# A nanobody against a Campylobacter HPt domain

## The starting interface

The starting design was a 118-residue nanobody (VHH) that sat across helical and loop residues of an HPt domain-containing protein from Campylobacter. All structures and binding outcomes here were computed, not measured.

Target sequence: MGLLEQLEIKYDLDIVGDFLTHFGIMVESLDPLIINLSRKDLFKNNIDELFRIFHNIKSASGFLQLDPIIKLSSLCEDILEEVRSKKNLYESASNELIDWLLLIADQMEIYRRDIENDEIYFHILNPKIIQIPRNLFS

Starting design: QVQLVESGGGLVQAGGSLRLSCAASGSDSKILLMGWYRQAPGKQRDFLAVILSVGITDYADSVKGRFTISRDNAKNTAYLQMNSLKVEDTAVYYCAAITPANLEEVYWGQGTQVTVSS

Modelled complex:
């Protein structure tokens, strides 16, 4: 029994449909926000927006008990909270942070497709994601 | 400043099991990452396993299926369950940790000896 079928048995179809629509919109917004963290004029606002997006992904996936998405969004939230607390001391994100966040966005897209294609299991996490960025700012 | 104390090492027969513990203290914030490494005499320190505060894990291929990492976030403690031990697992085992407030620094324990006899 695939992921989508399991959700549709366990939860109201309107709730599942709304989640997939909203999750898709949030995931599709990630790459432009992340890439522009290198721009001084966008850095602070995009950090705040990315934090909000991953917080919303965590909350929505938590309601449906989608453990891999919960864990990944929670990890991102932890790192982005650190970035957000120091963003006024710096002008842009490091390439290391940007590259890491792009890996996160790719993984979220994989998870989205896993649900939409009714896959049996979520794909495994890209192991590079476990290599937490050590330098956050440029 | 984070301090790490490993325990649970010792002498074990090949095919046996051991459980290592790593207790972390001295952090006002959560510990983002805890990991286990080992160093045999004359060799470099090798990665074994890592666990993030969110529960995500990864393993070196050499120990996958035999070793299991876990953690108790309330106690700031990580565990390494080592099964089907081999003589080549003989080493000093080290715990490592990273905090979100200081991502550039890896904190290390003093190590615990594991000796696997044939």
């Amino acid at each position: 029994m695939g992921l989508l079928e399991q959700l549709e048995i366990k939860y109201d179809l309107d709730i599942v449909g709304d989640f997939l629509t909203h999750f898709g919109i949030m995931v599709e917004s990630l790459d432009p926000l992340i890439i522009n963290l290198s721009r001084k004029d966008l850095f602070k606002n995009n950090i705040d927006e990315l934090f909000r997006i991953f917080h919303n992904i965590k909350s929505a996936s938590g309601f449906l008990q989608l453990d891999p998405i919960i864990k990944l969004s929670s990890l991102c939230e932890d790192i982005l909270e650190e970035v957000r607390s120091k963003k006024n001391l710096y002008e842009s994100a490091s390439n290391e942070l940007i590259d890491w966040l792009l890996l996160i966005a790719d993984q979220m897209e994989i998870y989205r497709r896993d649900i939409e294609n009714d896959e049996i299991y979520f794909h495994i996490l890209n192991p590079k994601i476990i290599q937490i960025p050590r330098n956050l700012f440029s | 400043q984070v301090q790490l104390v490993e325990s649970g090492g010792g002498l074990v027969q090949a095919g046996g099991s051991l459980r290592l513990s790593c207790a972390a203290s001295g952090s006002d914030s959560k510990i983002l990452l805890m990991g286990w490494y080992r160093q045999a005499p004359g060799k470099q320190r090798d990665f074994l396993a890592v666990i993030l505060s969110v529960g995500i894990t990864d393993y070196a291929d050499s120990v996958k299926g035999r070793f299991t990492i876990s953690r108790d976030n309330a106690k700031n403690t990580a565990y390494l369950q080592m099964n089907s031990l081999k003589v080549e697992d003989t080493a000093v085992y080290y715990c490592a940790a990273i905090t979100p407030a200081n991502l550039e620094e890896v904190y290390w324990g003093q190590g615990t000896q594991v000796t696997v006899s044939s």

Numbering is sequential along each chain and follows no antibody scheme. In the binder's CDR1, Lys30 formed a salt bridge with target Asp78, and Leu32 rested on target Ile132. In CDR2, Leu52 lay against target Leu75, Val54 against target Ser74 and Leu75, Ile56 against target Lys71, Leu125 and Ile130, and Asp58 against target Ile130. In CDR3, Ile98 met target Arg134, while Leu103 made a backbone hydrogen bond to that arginine and leaned on both it and target Leu136.

Each trial made one edit to the reference, the best design up to that point.

## CDR3 and the edge of CDR2

Trial 1 changed Ala101 to Ser, which on this prediction left binding about the same. The CDR3 alanine had only grazed target Glu82 and Lys86. Serine gained a backbone hydrogen bond to Lys86, but binder Ile56 came off target Lys71. An exposed hydrogen bond competes with water and may have been worth little. The edit was not kept.

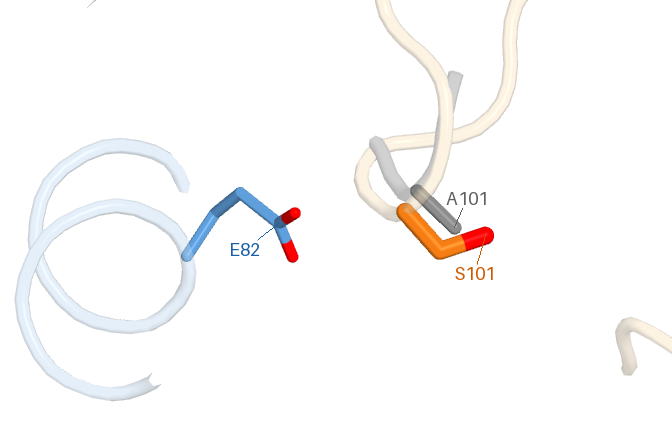
Ala101 to Ser beside target Glu82, with the old side chain in gray, the new one in orange and the target in blue. Only one of the repeated predictions is pictured each time, with dashes for its possible hydrogen bonds; a bond that most other predictions lack is treated as absent in the text.

In trial 2, Glu105 to Tyr was computed to be roughly neutral for binding. This CDR3 glutamate had no lasting contact with the target, and the tyrosine only brushed target Arg134, so the ring probably buried little surface. The reference stood.

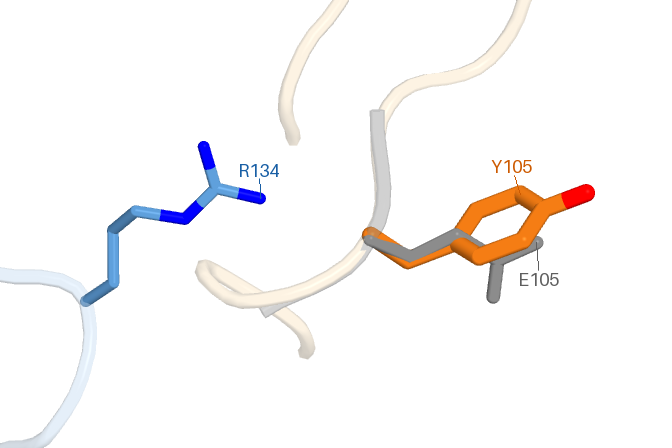
Glu105 to Tyr, with target Arg134.

Thr57 to Met, in trial 3, yielded a binder predicted to be about equivalent to the reference. Both side chains made only glancing contact with target Ile130, suggesting that extra length at this CDR2 position found nothing to fill. Threonine stayed.

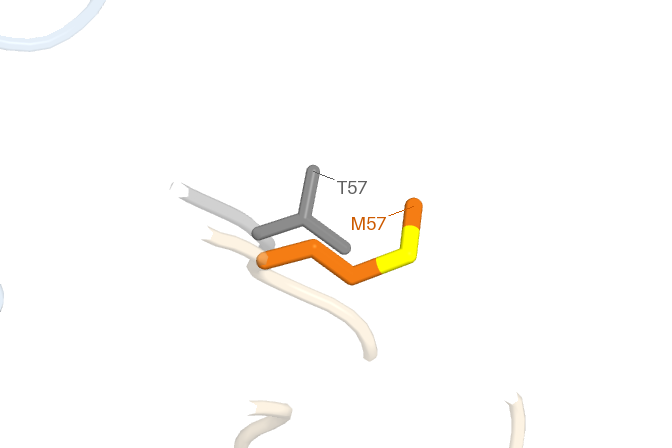
Thr57 to Met, with no target residue close enough to be drawn.

Trial 4 changed Ile98 to Arg, and the predicted outcome was a tighter binder than the reference. The CDR3 isoleucine had rested against target Arg134, whereas arginine hydrogen-bonded to the backbone of target Ile132. Binder Leu103 also settled onto Ile132. Loops often leave backbone carbonyls free for a long donor such as arginine, and that pairing apparently outweighed having a positive charge near Arg134. The edit was carried forward.

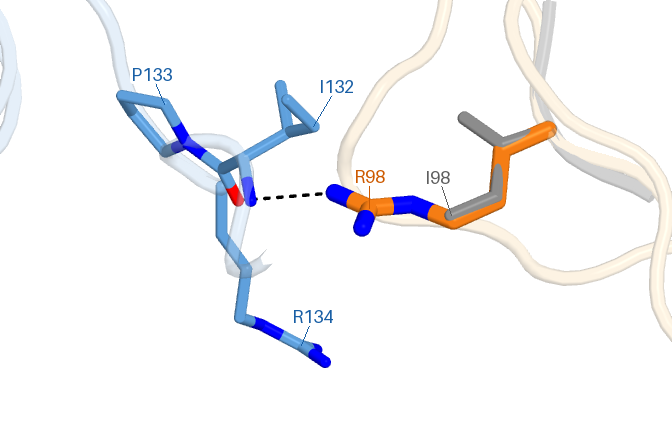
Ile98 to Arg, with target Ile132, Pro133 and Arg134.

With Ala101 to Leu in trial 5, the complex was expected to be far less stable. Leucine skimmed target Glu82 and Lys86 just as alanine had, and binder Leu103 lost its hold on target Ile132. Since serine had been tolerated, the larger side chain may have disturbed CDR3, though the contacts did not fully explain so large a drop. Alanine was retained.

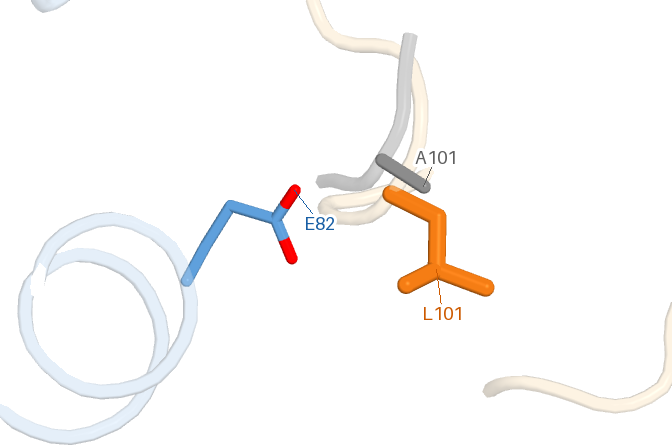
Ala101 to Leu, with target Glu82.

## CDR1 and CDR2 at the hydrophobic patch

When Leu52 to Gln was put into the binder in trial 6, predicted affinity fell sharply. The CDR2 leucine had lain against target Leu75. The variant could not be placed reliably on the target, so its contacts were unknown. A plausible cause was the cost of setting a polar amide against a nonpolar surface. The edit was discarded.

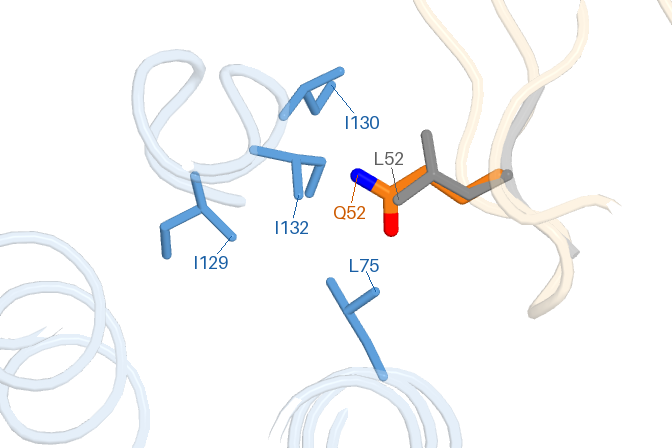
Leu52 to Gln, with the variant laid onto the earlier design's pose beside target Leu75, Ile129, Ile130 and Ile132.

Trial 7 changed Val50 to Tyr, which on this prediction made binding much weaker. The CDR2 valine had just reached target Ile130. Tyrosine held no steady contact, and binder Ile56 lost its packing against Ile130 as well. The ring may have been too bulky to fit without displacing its neighbors, and valine stayed.

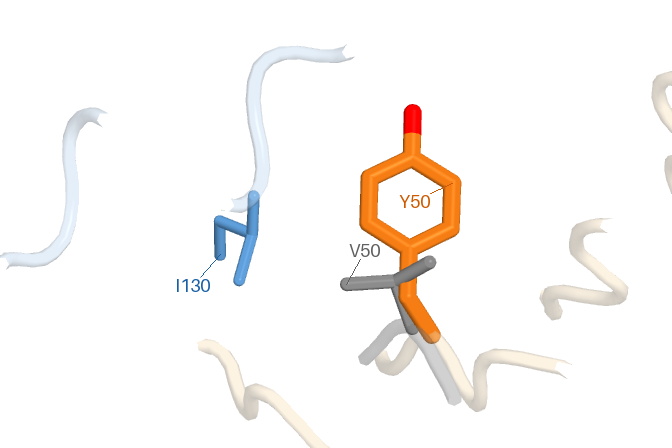
Val50 to Tyr, with target Ile130.

In trial 8, Leu32 to Phe strongly disfavored binding in the model. The CDR1 leucine had rested on target Ile132, and the ring spread over target Leu75 and Ile79 too, while binder Leu103 came away from Ile132. The wider contact may therefore have reflected crowding of a space that leucine already fitted. The edit was dropped.

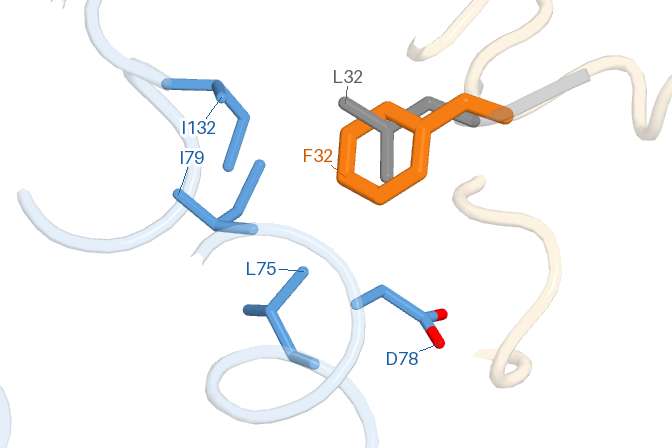
Leu32 to Phe, with target Leu75, Asp78, Ile79 and Ile132.

## Along the target's C-terminal stretch

Val106 to Glu, in trial 9, yielded a binder predicted to be tighter. The CDR3 valine had made no persistent contact, but glutamate formed a salt bridge with target Arg134, and binder Arg98 now lay against that arginine too. The carboxylate plausibly eased the repulsion between the neighboring positive charges. This design, carrying Arg98 and Glu106, became the reference.

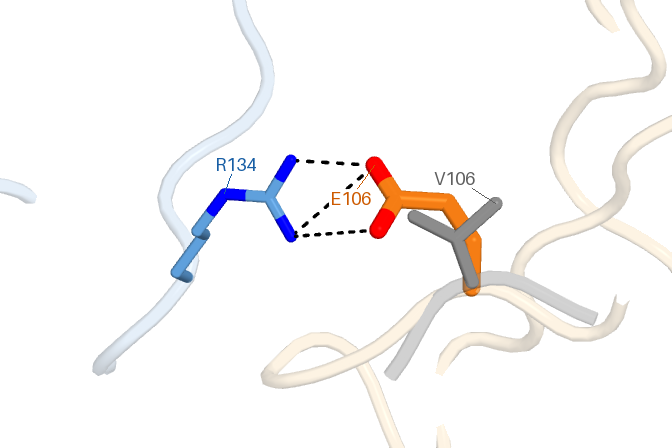
Val106 to Glu, with target Arg134.

Trial 10 changed Thr57 to Leu, and the computed outcome was a binder on par with the reference. Leucine, like threonine and methionine, scarcely reached target Ile130. Binder Val54 lost contact with target Lys71 at no evident cost. Position 57 again seemed peripheral, and the edit was not kept.

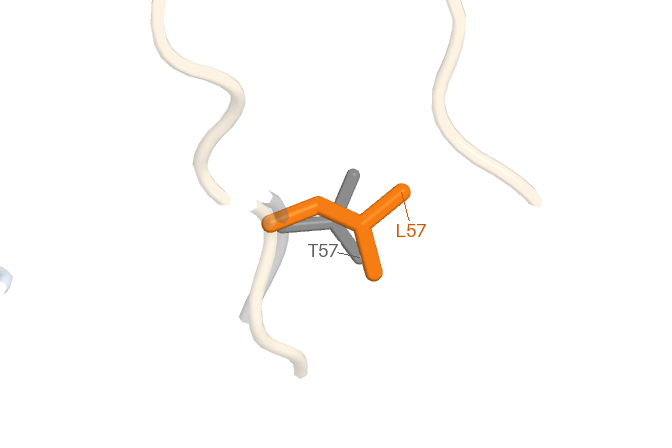
Thr57 to Leu, with no target residue near enough to be drawn.

With Leu103 to Tyr in trial 11, the modelled complex was far less stable. The CDR3 leucine had nestled among target Ile132, Arg134 and Leu136, whereas tyrosine only grazed Arg134. Binder Leu52 gained contact with target Ile132, but binder Leu32 lost it, and binder Glu104 lost its backbone hydrogen bond to Arg134. The long, rigid ring probably could not occupy leucine's niche. Leucine was retained.

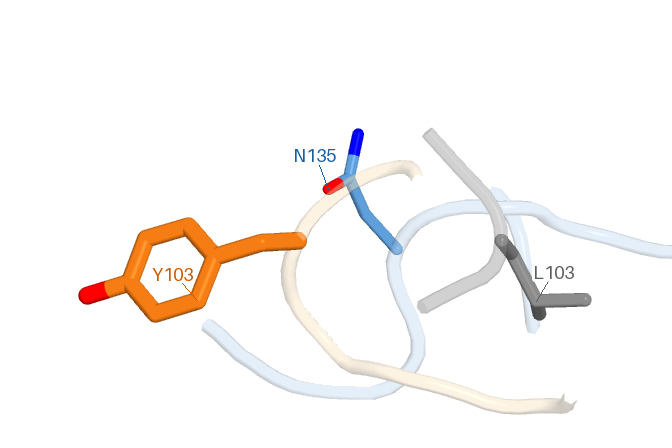
Leu103 to Tyr, with the old binder laid onto the new pose beside target Asn135.

## Around target Leu75 and Ile130

When Asp58 to Ile was put into CDR2 in trial 12, predicted affinity fell. Isoleucine kept the aspartate's contact with target Ile130 and added target Pro127, and binder Leu52 also reached Ile130. However, packing was lost between binder Lys30 and target Asp78, binder Ile56 and target Ile130, and binder Arg98 and target Arg134. The local gain may have shifted the binder's seating, and the edit was dropped.

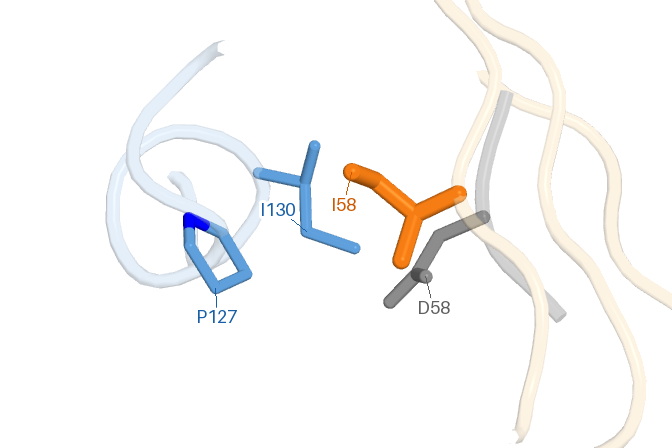
Asp58 to Ile, with target Pro127 and Ile130.

Trial 13 changed Leu52 to Phe, which on this prediction made little difference to binding. The ring kept target Leu75 and extended to target Ile130 and Ile132, while binder Val54 left target Lys71 and binder Arg98 no longer lay against target Arg134. Alongside the glutamine result, this suggested that nonpolar character mattered more here than exact shape. The reference kept leucine.

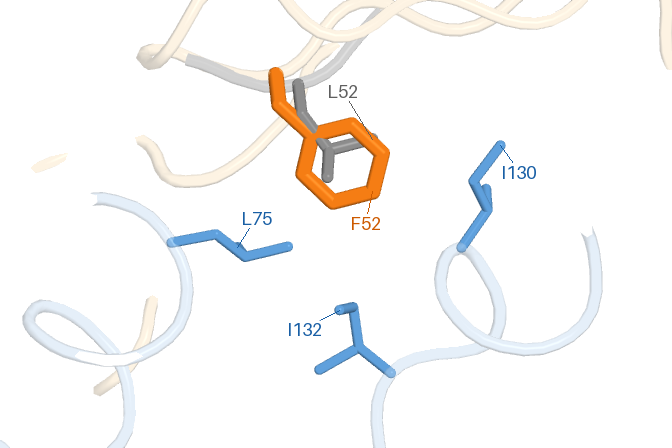
Leu52 to Phe, with target Leu75, Ile130 and Ile132.

In trial 14, Leu32 to Phe, now applied to the reference carrying Glu106, was computed to disfavor binding heavily. As before, the ring added target Leu75 and Ile79 to its contact with Ile132, and binder Leu103 lost Ile132. Binder Lys30 and Val54 also lost their packing against target Asp78 and Lys71, respectively. The repeat supported crowding as the cause, and the edit was discarded.

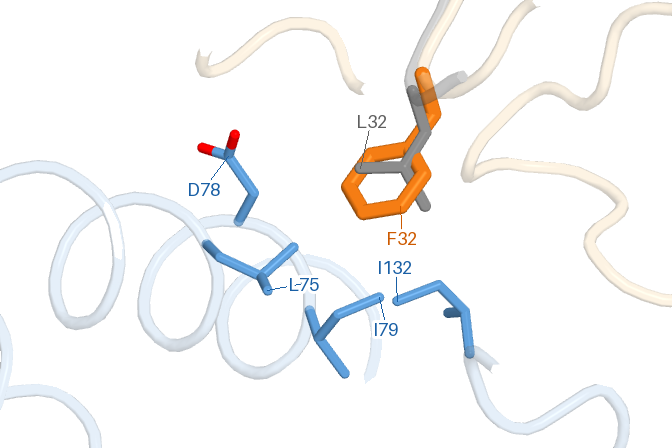
Leu32 to Phe in trial 14, with target Leu75, Asp78, Ile79 and Ile132.

## CDR3 between the target's loop and helix

Leu103 to Lys, in trial 15, yielded a binder predicted to be far looser. Lysine made a backbone-to-backbone hydrogen bond with target Arg134 but gave up leucine's packing against target Ile132, Arg134 and Leu136. Binder Arg98 lost its hydrogen bond to the backbone of target Pro133, and binder Glu104 its backbone bond to Arg134. New contacts did not compensate: binder Leu32 reached target Ile79, and binder Asn102 bonded to the backbone of target Leu136 and met target Phe137. As with tyrosine, the likely problem was the loss of a compact hydrophobic anchor. Leucine stayed.

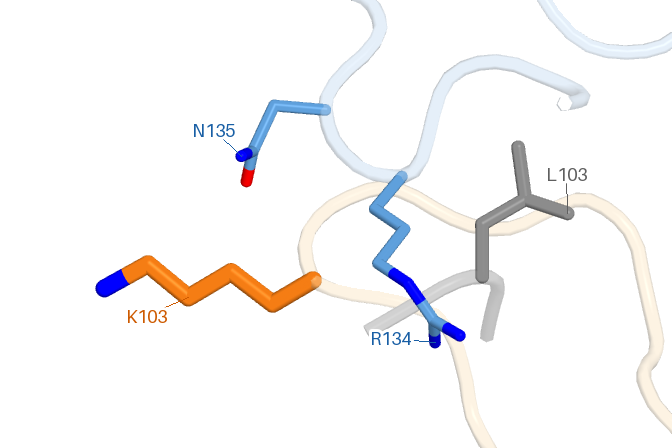
Leu103 to Lys, with the old binder laid onto the new pose beside target Arg134 and Asn135.

Trial 16 changed Glu106 to Asp, and the predicted outcome was a binder level with the reference. The shorter acid preserved the salt bridge with target Arg134, although binder Leu103 slipped off target Ile132. Charge seemed to matter more than reach, and glutamate was retained.

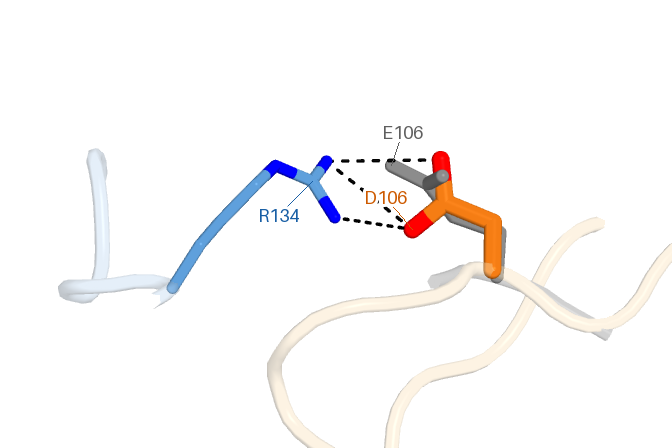
Glu106 to Asp, with target Arg134.

With Pro100 to Leu in trial 17, the complex was expected to be more stable. The CDR3 proline had only brushed target Glu82. Leucine lay against Asp78, Ile79 and Glu82 on the target helix, with no contact lost elsewhere. It probably helped by covering the isoleucine and the nonpolar stems of the acidic side chains. The edit was kept.

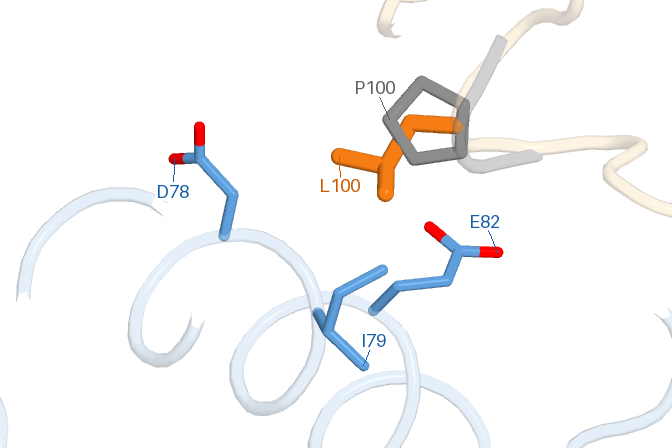
Pro100 to Leu, with target Asp78, Ile79 and Glu82.

## The whole interface

The best design combined Ile98 to Arg, Pro100 to Leu and Val106 to Glu, all in CDR3. It was predicted to bind far better than the starting design, and its interface was modelled with confidence.

Final design: QVQLVESGGGLVQAGGSLRLSCAASGSDSKILLMGWYRQAPGKQRDFLAVILSVGITDYADSVKGRFTISRDNAKNTAYLQMNSLKVEDTAVYYCAARTLANLEEEYWGQGTQVTVSS

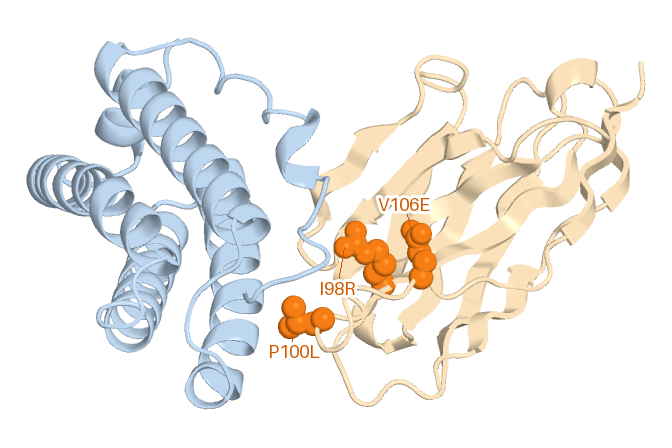
The final complex, with the target in pale blue, the binder in pale orange and the side chains that differ from the start as orange spheres.

The predictions favored a binder that met the target's C-terminal loop with both polar and nonpolar groups. That meant arginine at binder position 98 to bond with the backbone of target Ile132 and Pro133, either acid at 106 to pair with target Arg134, and leucine at 103 among target Ile132, Arg134 and Leu136. Across the helix and the adjoining patch, they favored leucine at binder positions 100 and 32, and leucine or phenylalanine at 52. Binder Lys30, Leu33, Val54, Ile56 and Glu104 also made contacts in the final model but were never edited.

The predictions argued against aromatic bulk at binder positions 32 and 50, tyrosine or lysine at 103, glutamine at 52, isoleucine in place of Asp58, and leucine in place of a small residue at 101. The edits at 57 and 105 made little difference. Larger hydrophobic side chains often touched more of the target, but predicted binding improved only at position 100, where the existing contacts survived.